User: The target is a CoA-binding domain-containing protein.

Target sequence: MTELRQPSEIAQALSQSKVVAVVGFHHDPMKPAHYVPEYLSRQGYTVIPVNPSLAERGQSFFGQKAVSSLAEIATPVDIVEVFRRSDKVPEHLPDILSMSPAPRLVWMQQGIRNEAVARTLHEAGIDVVQDRCMLTDHRGLL

Starting nanobody, numbered sequentially along the chain: DVQLVESGGGLVQPGGSLRLSCAASESIANIKNLAWYRQGPGEQRELVAVIAKDNFAAYADSVKGRFTISRDNAKNMVYLLMSNLRPEDTAVYYCNRIGATPWGQGTQVTVSS

Backbone model:
């Protein structure tokens, strides 16, 4: 599977996942990079905030310590959720490709699309969602 | 199995440049993702650059703007051009396919005055 676009595929990925790492997590509850992960936490997901500044300050959210990079996560991650501008997404590819086990899915949030990243992830056996909101899809499909 | 042999390391002063080479024993034309990794003293091995079959490249933040990965399918070579080297770039550098074992011997890069 390359990019997941069918509602049934997206619903299955969401229902089968437990751990979400959020790249570009934001401390401000009014930002999508905060309130979307917050929603997921309330739905029973383990949500790991990834943000160097928040990690340096020792902050925790949703019962999880913020980490500075995906490489610091010792447990399996099902979904890597990305809240970074499309031109910044490639900066995270080395970390994603280094994760063991590999994540099942990388989710680029609404307004975020990068076809070169998506192709590289597909070649590594990782599914991709682009330009969709996990909150909206979770509410609408589950 | 394709064997990947690293070379080109050495001792260099801060601000210097090196080009690492990775020679493949067989054609790399059909190999999708190829990467350079490094491992510093007492550290975990980290991916520093990846190059896809279509030559799309991505870099770790710590090396972005200073390192360039490339591949030459005709010569079965992968390269890492390293410039503006810093002491924290000191490591053994390895070339491999994403997710593959085993690892080669690597090539030592030491950045010191």
């Amino acid at each position: 599977m390359t990019e997941l676009r069918q509602p049934s595929e997206i619903a299955q990925a969401l229902s089968q996942s437990k751990v979400v790492a959020v790249v570009g997590f934001h401390h401000d509850p009014m930002k999508p990079a905060h309130y979307v992960p917050e929603y997921l936490s309330r739905q029973g997901y383990t949500v790991i905030p990834v943000n160097p500044s928040l990690a340096e300050r020792g902050q925790s959210f949703f019962g999880q310590k913020a980490v500075s990079s995906l490489a610091e996560i010792a447990t399996p991650v099902d979904i890597v959720e990305v809240f970074r501008r499309s031109d910044k997404v490639p900066e995270h590819l080395p970390d994603i490709l280094s994760m063991s086990p590999a994540p099942r899915l990388v989710w680029m949030q609404q307004g975020i699309r990068n076809e070169a990243v998506a192709r590289t992830l597909h070649e590594a056996g990782i599914d991709v969602v682009q330009d969709r909101c996990m909150l909206t899809d979770h509410r609408g499909l589950l | 199995d394709v064997q990947l042999v690293e070379s080109g390391g050495g001792l260099v002063q801060p601000g210097g440049s090196l080009r690492l080479s990775c020679a493949a024993s067989e054609s790399i034309a059909n190999i999708k993702n190829l990467a350079w990794y490094r491992q510093g003293p007492g550290e975990q091995r980290e991916l520093v650059a990846v190059i896809a079959k279509d030559n799309f490249a991505a870099y770790a933040d710590s090396v972005k703007g200073r390192f360039t990965i490339s591949r030459d399918n005709a010569k079965n070579m992968v390269y890492l051009l390293m410039s503006n080297l810093r002491p924290e770039d000191t490591a053994v550098y390895y070339c491999n396919r994403i997710g593959a074992t085993p690892w080669g011997q690597g090539t030592q890069v030491t950045v010191s005055s």

Expert: All structures and binding outcomes here are computed predictions, not measurements.

User: The binder's Gly99, in CDR3, has no steady contact with the target. Good or bad for predicted binding: Gly99→Arg?

Expert: Good, by a large margin. Arg99 hydrogen-bonds to the backbone of target Leu97 and Met99 and rests against Ala102. Its length and hydrogen-bond donors probably let it engage carbonyls where a target helix gives way to a loop. This mutant becomes the reference, on which mutations are made and judged.

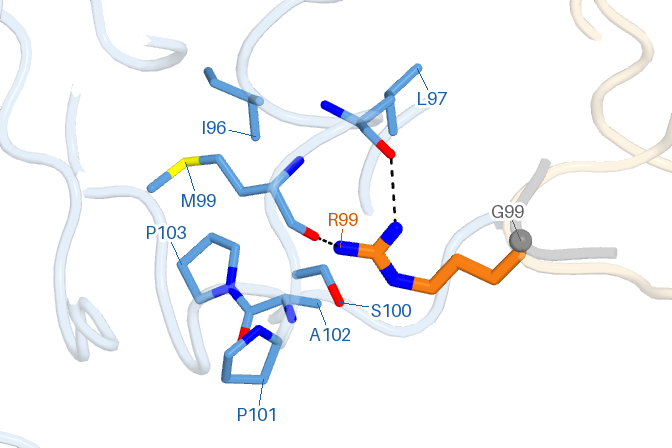
Gly99→Arg near target Leu97, Met99 and Ala102, with the old residue gray, the new one orange and the target's residues blue. Dashes in these pictures mark polar contacts in a single prediction; the text goes by what most predictions agree on, which may be fewer bonds.

User: Could you tell me whether Arg99→Tyr, replacing the side chain that makes those backbone bonds, improves predicted affinity?

Expert: No, predicted affinity drops sharply. The binder cannot be placed reliably, so there are no new contacts to interpret. A rigid ring may be a poor substitute for arginine's flexible reach.

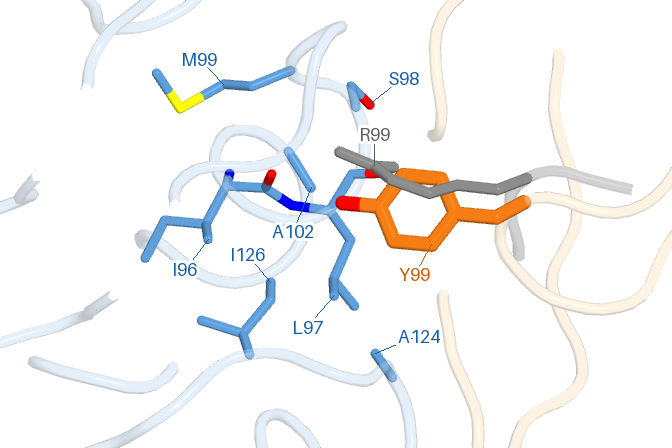
Arg99→Tyr near target Leu97, Met99 and Ala102.

User: What's the predicted outcome of Arg99→Val, at the same spot beside target Leu97, Met99 and Ala102?

Expert: A large reduction in modelled binding. The binder shifts, and Val99 lies against target Glu123. Binder Asn33 and Leu47 find new hydrogen bonds, but Val50 loses target Leu97 and Phe56 loses target Val117. Short, nonpolar valine probably cannot anchor CDR3 as arginine does.

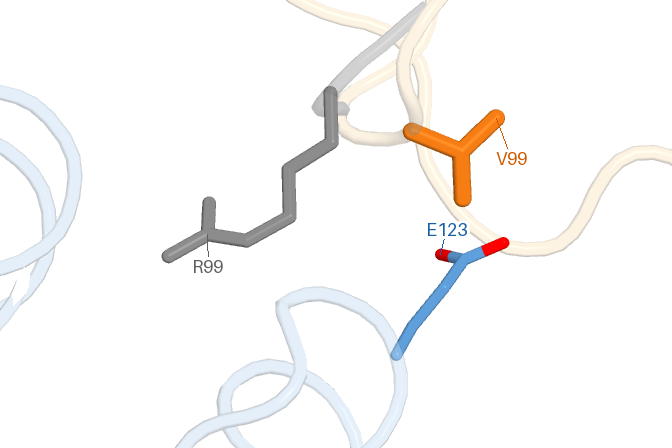
Arg99→Val near target Glu123, with the reference overlaid on the mutant's pose.

User: Asp54, in CDR2, forms a salt bridge with target Arg119. Good or bad: Asp54→Gln?

Expert: Very bad, by prediction. No dependable binding arrangement emerges. Glutamine is longer and neutral, so losing the close charge pairing is a plausible cause.

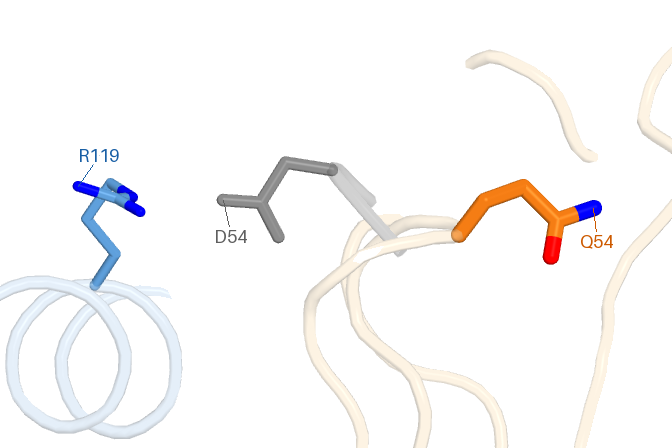
Asp54→Gln near target Arg119, overlaid on the reference pose.

User: Back at Arg99, with its bonds to the target backbone, does Arg99→Trp improve predicted affinity?

Expert: No, it is predicted to fall steeply. Trp99 keeps a backbone bond to target Leu97 and packs against Leu97, Ala102, Ala124 and Ile126, but loses the bond to Met99. Broader hydrophobic contact apparently cannot replace arginine's charged, hydrogen-bonding tip.

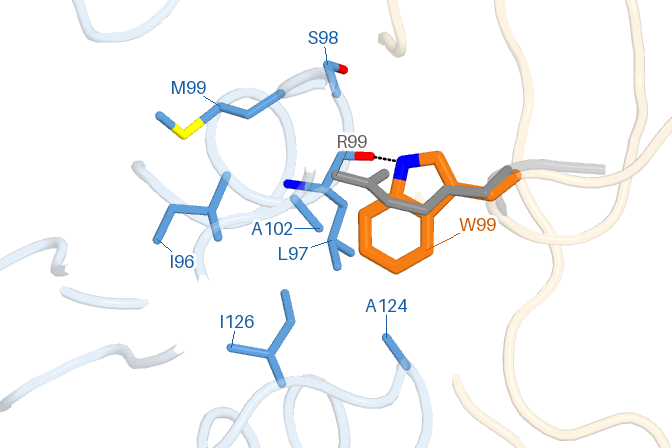
Arg99→Trp near target Leu97, Ala102, Ala124 and Ile126.

User: Lys53, in CDR2, hydrogen-bonds through its backbone to target Glu123. What's the outcome of Lys53→Ser?

Expert: A predicted improvement. Ser53 keeps that bond and adds one from its hydroxyl to Glu123, although binder Phe56 loses contact with target Leu93. The short side chain seems to hold a donor right beside the glutamate. This mutant, carrying Arg99 and Ser53, is now the reference.

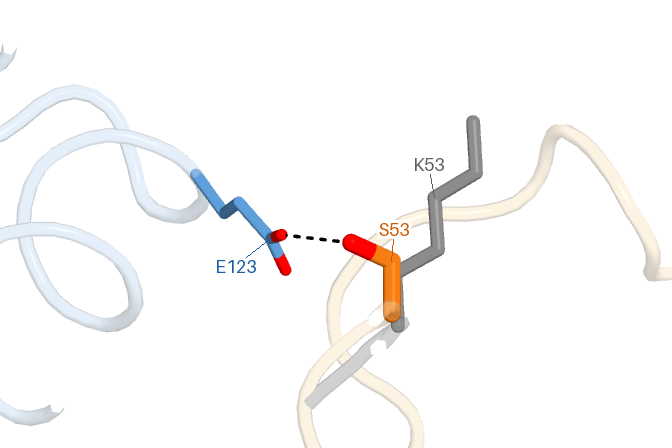
Lys53→Ser beside target Glu123.

User: Good or bad for modelled binding: Asp54→Glu, at the salt bridge with target Arg119?

Expert: Bad, by a wide margin. The bridge survives and Phe56 regains target Leu93, but Ser53 loses its side-chain bond to target Glu123. The extra methylene may disturb the loop's fit, suggesting that length matters alongside charge.

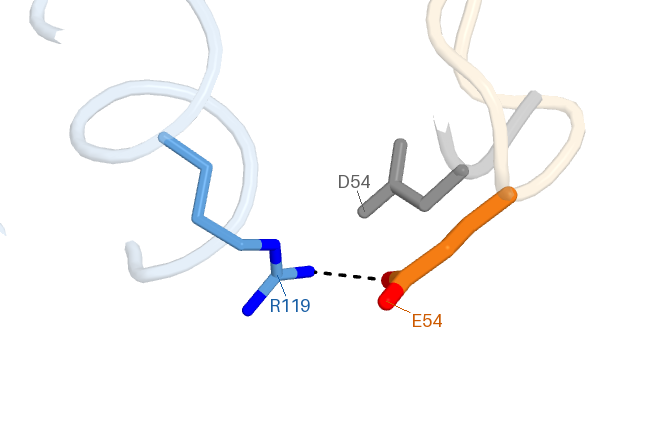
Asp54→Glu beside target Arg119.

User: Would Asp54→Tyr, replacing that same partner of Arg119, improve affinity?

Expert: No, computed affinity drops greatly. Tyr54 lies against target Arg119 and hydrogen-bonds to Thr120 and the backbone of Ala116, while binder Phe56 trades target Val117 for Leu93. These contacts apparently do not make up for a compact salt bridge.

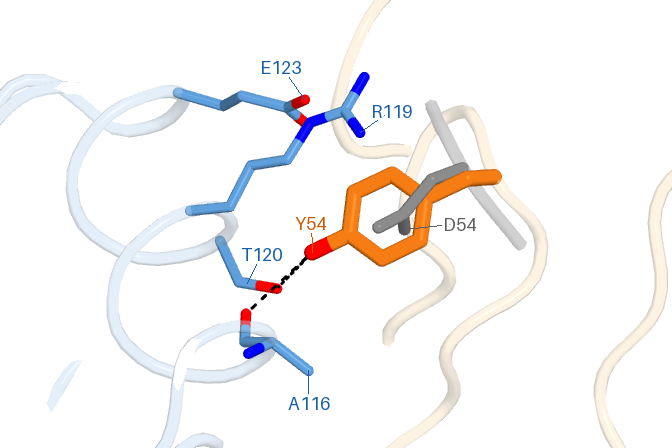
Asp54→Tyr near target Ala116, Arg119 and Thr120.

User: Ala52, in CDR2, only grazes target Thr120 and Glu123. What's the outcome of Ala52→Lys?

Expert: A large predicted reduction in binding, with the binder's placement left uncertain. There may be too little room for lysine against this helix, even with a glutamate nearby.

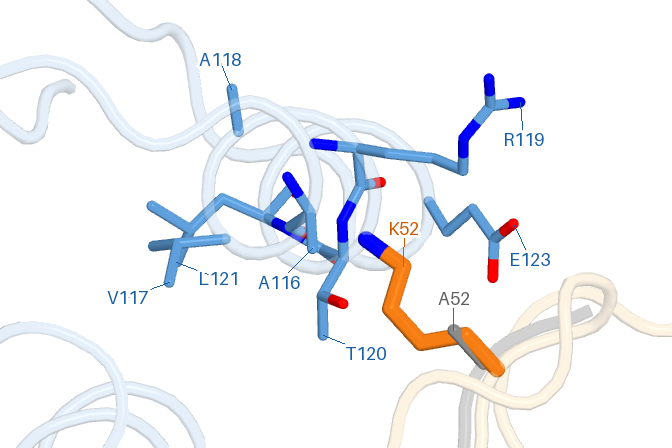
Ala52→Lys near target Thr120 and Glu123, overlaid on the reference pose.

User: Phe56, in CDR2, nestles against target Pro90, Ala116 and Val117. Good or bad: Phe56→Tyr?

Expert: Bad, with a large predicted loss. Tyr56 retains only Ala116, and binder Lys64 loses its salt bridge with target Glu91. This nonpolar patch probably accommodates the added hydroxyl poorly.

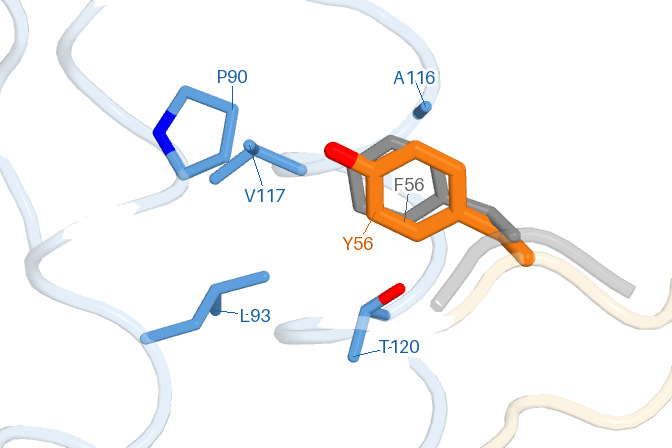
Phe56→Tyr near target Pro90, Leu93, Ala116 and Val117.

User: Tyr59, also in CDR2, brushes target Glu91 and Pro94. Can you tell me whether Tyr59→Arg improves affinity?

Expert: No, expected affinity drops. Arg59 stays at the fringe of both residues, forming no salt bridge with Glu91, and Phe56 recovers target Leu93. The contacts do not explain the decline.

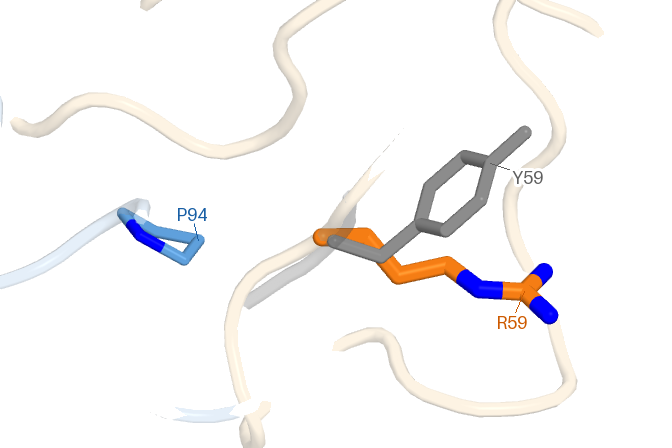
Tyr59→Arg near target Pro94.

User: What's the outcome of Arg99→Ser, where arginine reaches target Leu97, Met99 and Ala102?

Expert: A steep reduction in predicted binding. Ser99 merely skims Leu97, though Phe56 picks up target Leu93. Serine can donate a hydrogen bond, but is presumably too short to deliver it here.

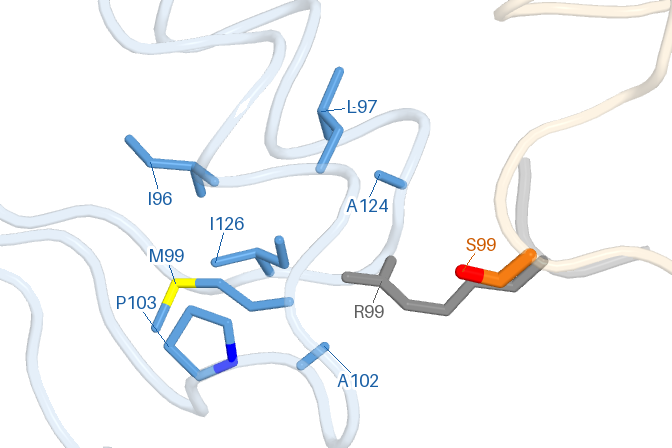
Arg99→Ser near target Leu97, Met99 and Ala102.

User: Asn33, in CDR1, hydrogen-bonds to the backbone of target Thr120 and, through its own backbone, to Glu123. Good or bad: Asn33→Lys?

Expert: Very bad for modelled binding. The complex is too uncertain to read contacts from, but a long, charged side chain may crowd the helix.

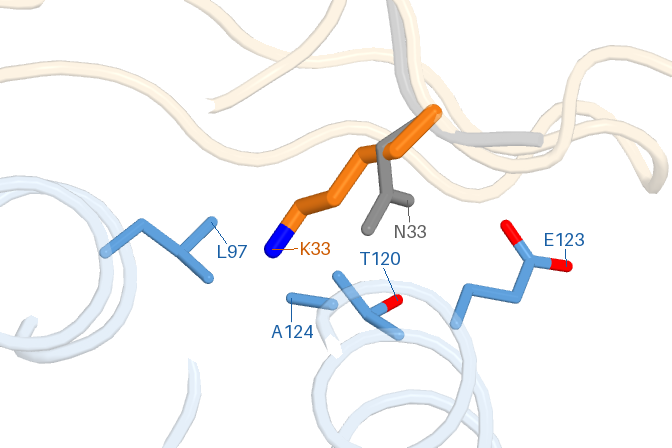
Asn33→Lys near target Thr120, Glu123 and Ala124, overlaid on the reference pose.

User: Its CDR1 neighbour Lys32 leans on target Glu123. Does Lys32→Glu improve affinity?

Expert: No, predicted affinity falls a long way. Glu32 still touches Glu123, but Ser53 loses its side-chain bond to that residue, while Phe56 regains target Leu93. Repulsion between the adjacent acids is a likely cause.

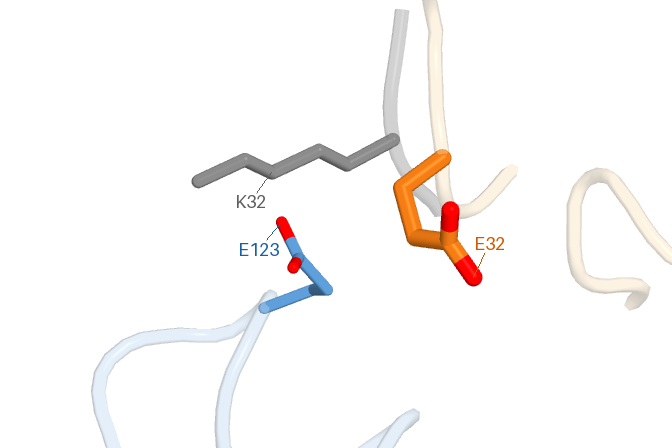
Lys32→Glu beside target Glu123.

User: What's the outcome of Asn33→Val, given asparagine's hydrogen bonds with target Thr120 and Glu123?

Expert: An improvement in predicted binding. Val33 gives up those bonds and packs against Glu123. Binder Leu47 now meets target Leu97, and Ala52 meets target Thr120. Arg99 exchanges its bonds to target Leu97 and Met99 for one to the backbone of Ala124. Unlike lysine, compact valine may let the surfaces settle closer together. This mutant becomes the reference.

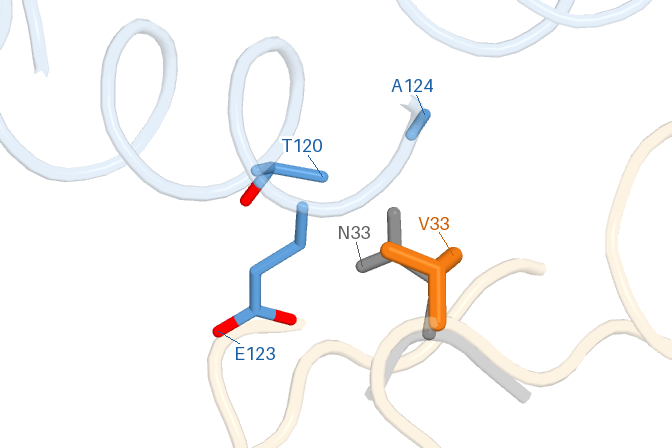
Asn33→Val near target Thr120, Glu123 and Ala124.

User: Which design ranks highest overall?

Expert: The one carrying Asn33→Val + Lys53→Ser + Gly99→Arg. It is predicted to bind far better than the start, with a confidently modelled interface.

Its sequence: DVQLVESGGGLVQPGGSLRLSCAASESIANIKVLAWYRQGPGEQRELVAVIASDNFAAYADSVKGRFTISRDNAKNMVYLLMSNLRPEDTAVYYCNRIRATPWGQGTQVTVSS

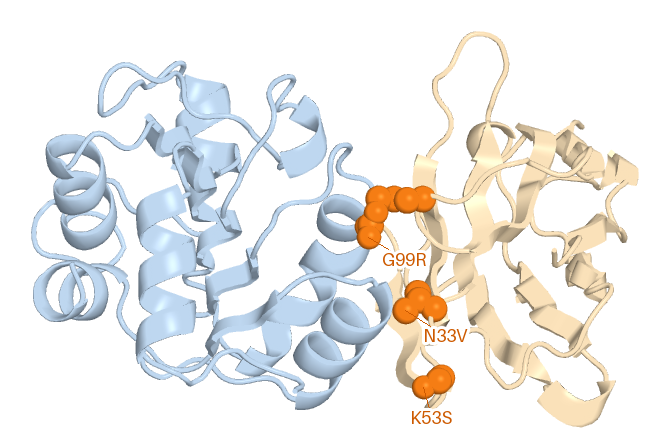
The whole final complex, with the target pale blue, the binder pale orange and the side chains that differ from the start as orange spheres.

User: What does this target want from a binder?

Expert: The predictions favor hydrophobic packing against its helices, supported by closely fitted polar contacts. Binder Phe56 covers target Pro90, Leu93, Ala116 and Val117 in the final model. Binder Leu47, Val50 and Ile98 gather around target Leu97, and Lys64 pairs with target Glu91.

Along the helix bearing target Arg119, Thr120 and Glu123, they favor compact binder residues: aspartate at 54 for the salt bridge, serine at 53 for hydrogen bonding, and alanine at 52 and valine at 33 for packing. Position 99 does best with arginine, which can reach the target backbone.

They disfavor lysine at 33 or 52, an acid at 32, a longer or neutral residue at 54, a ring hydroxyl at 56, arginine at 59, and short or aromatic residues at 99, even when the replacement adds contacts.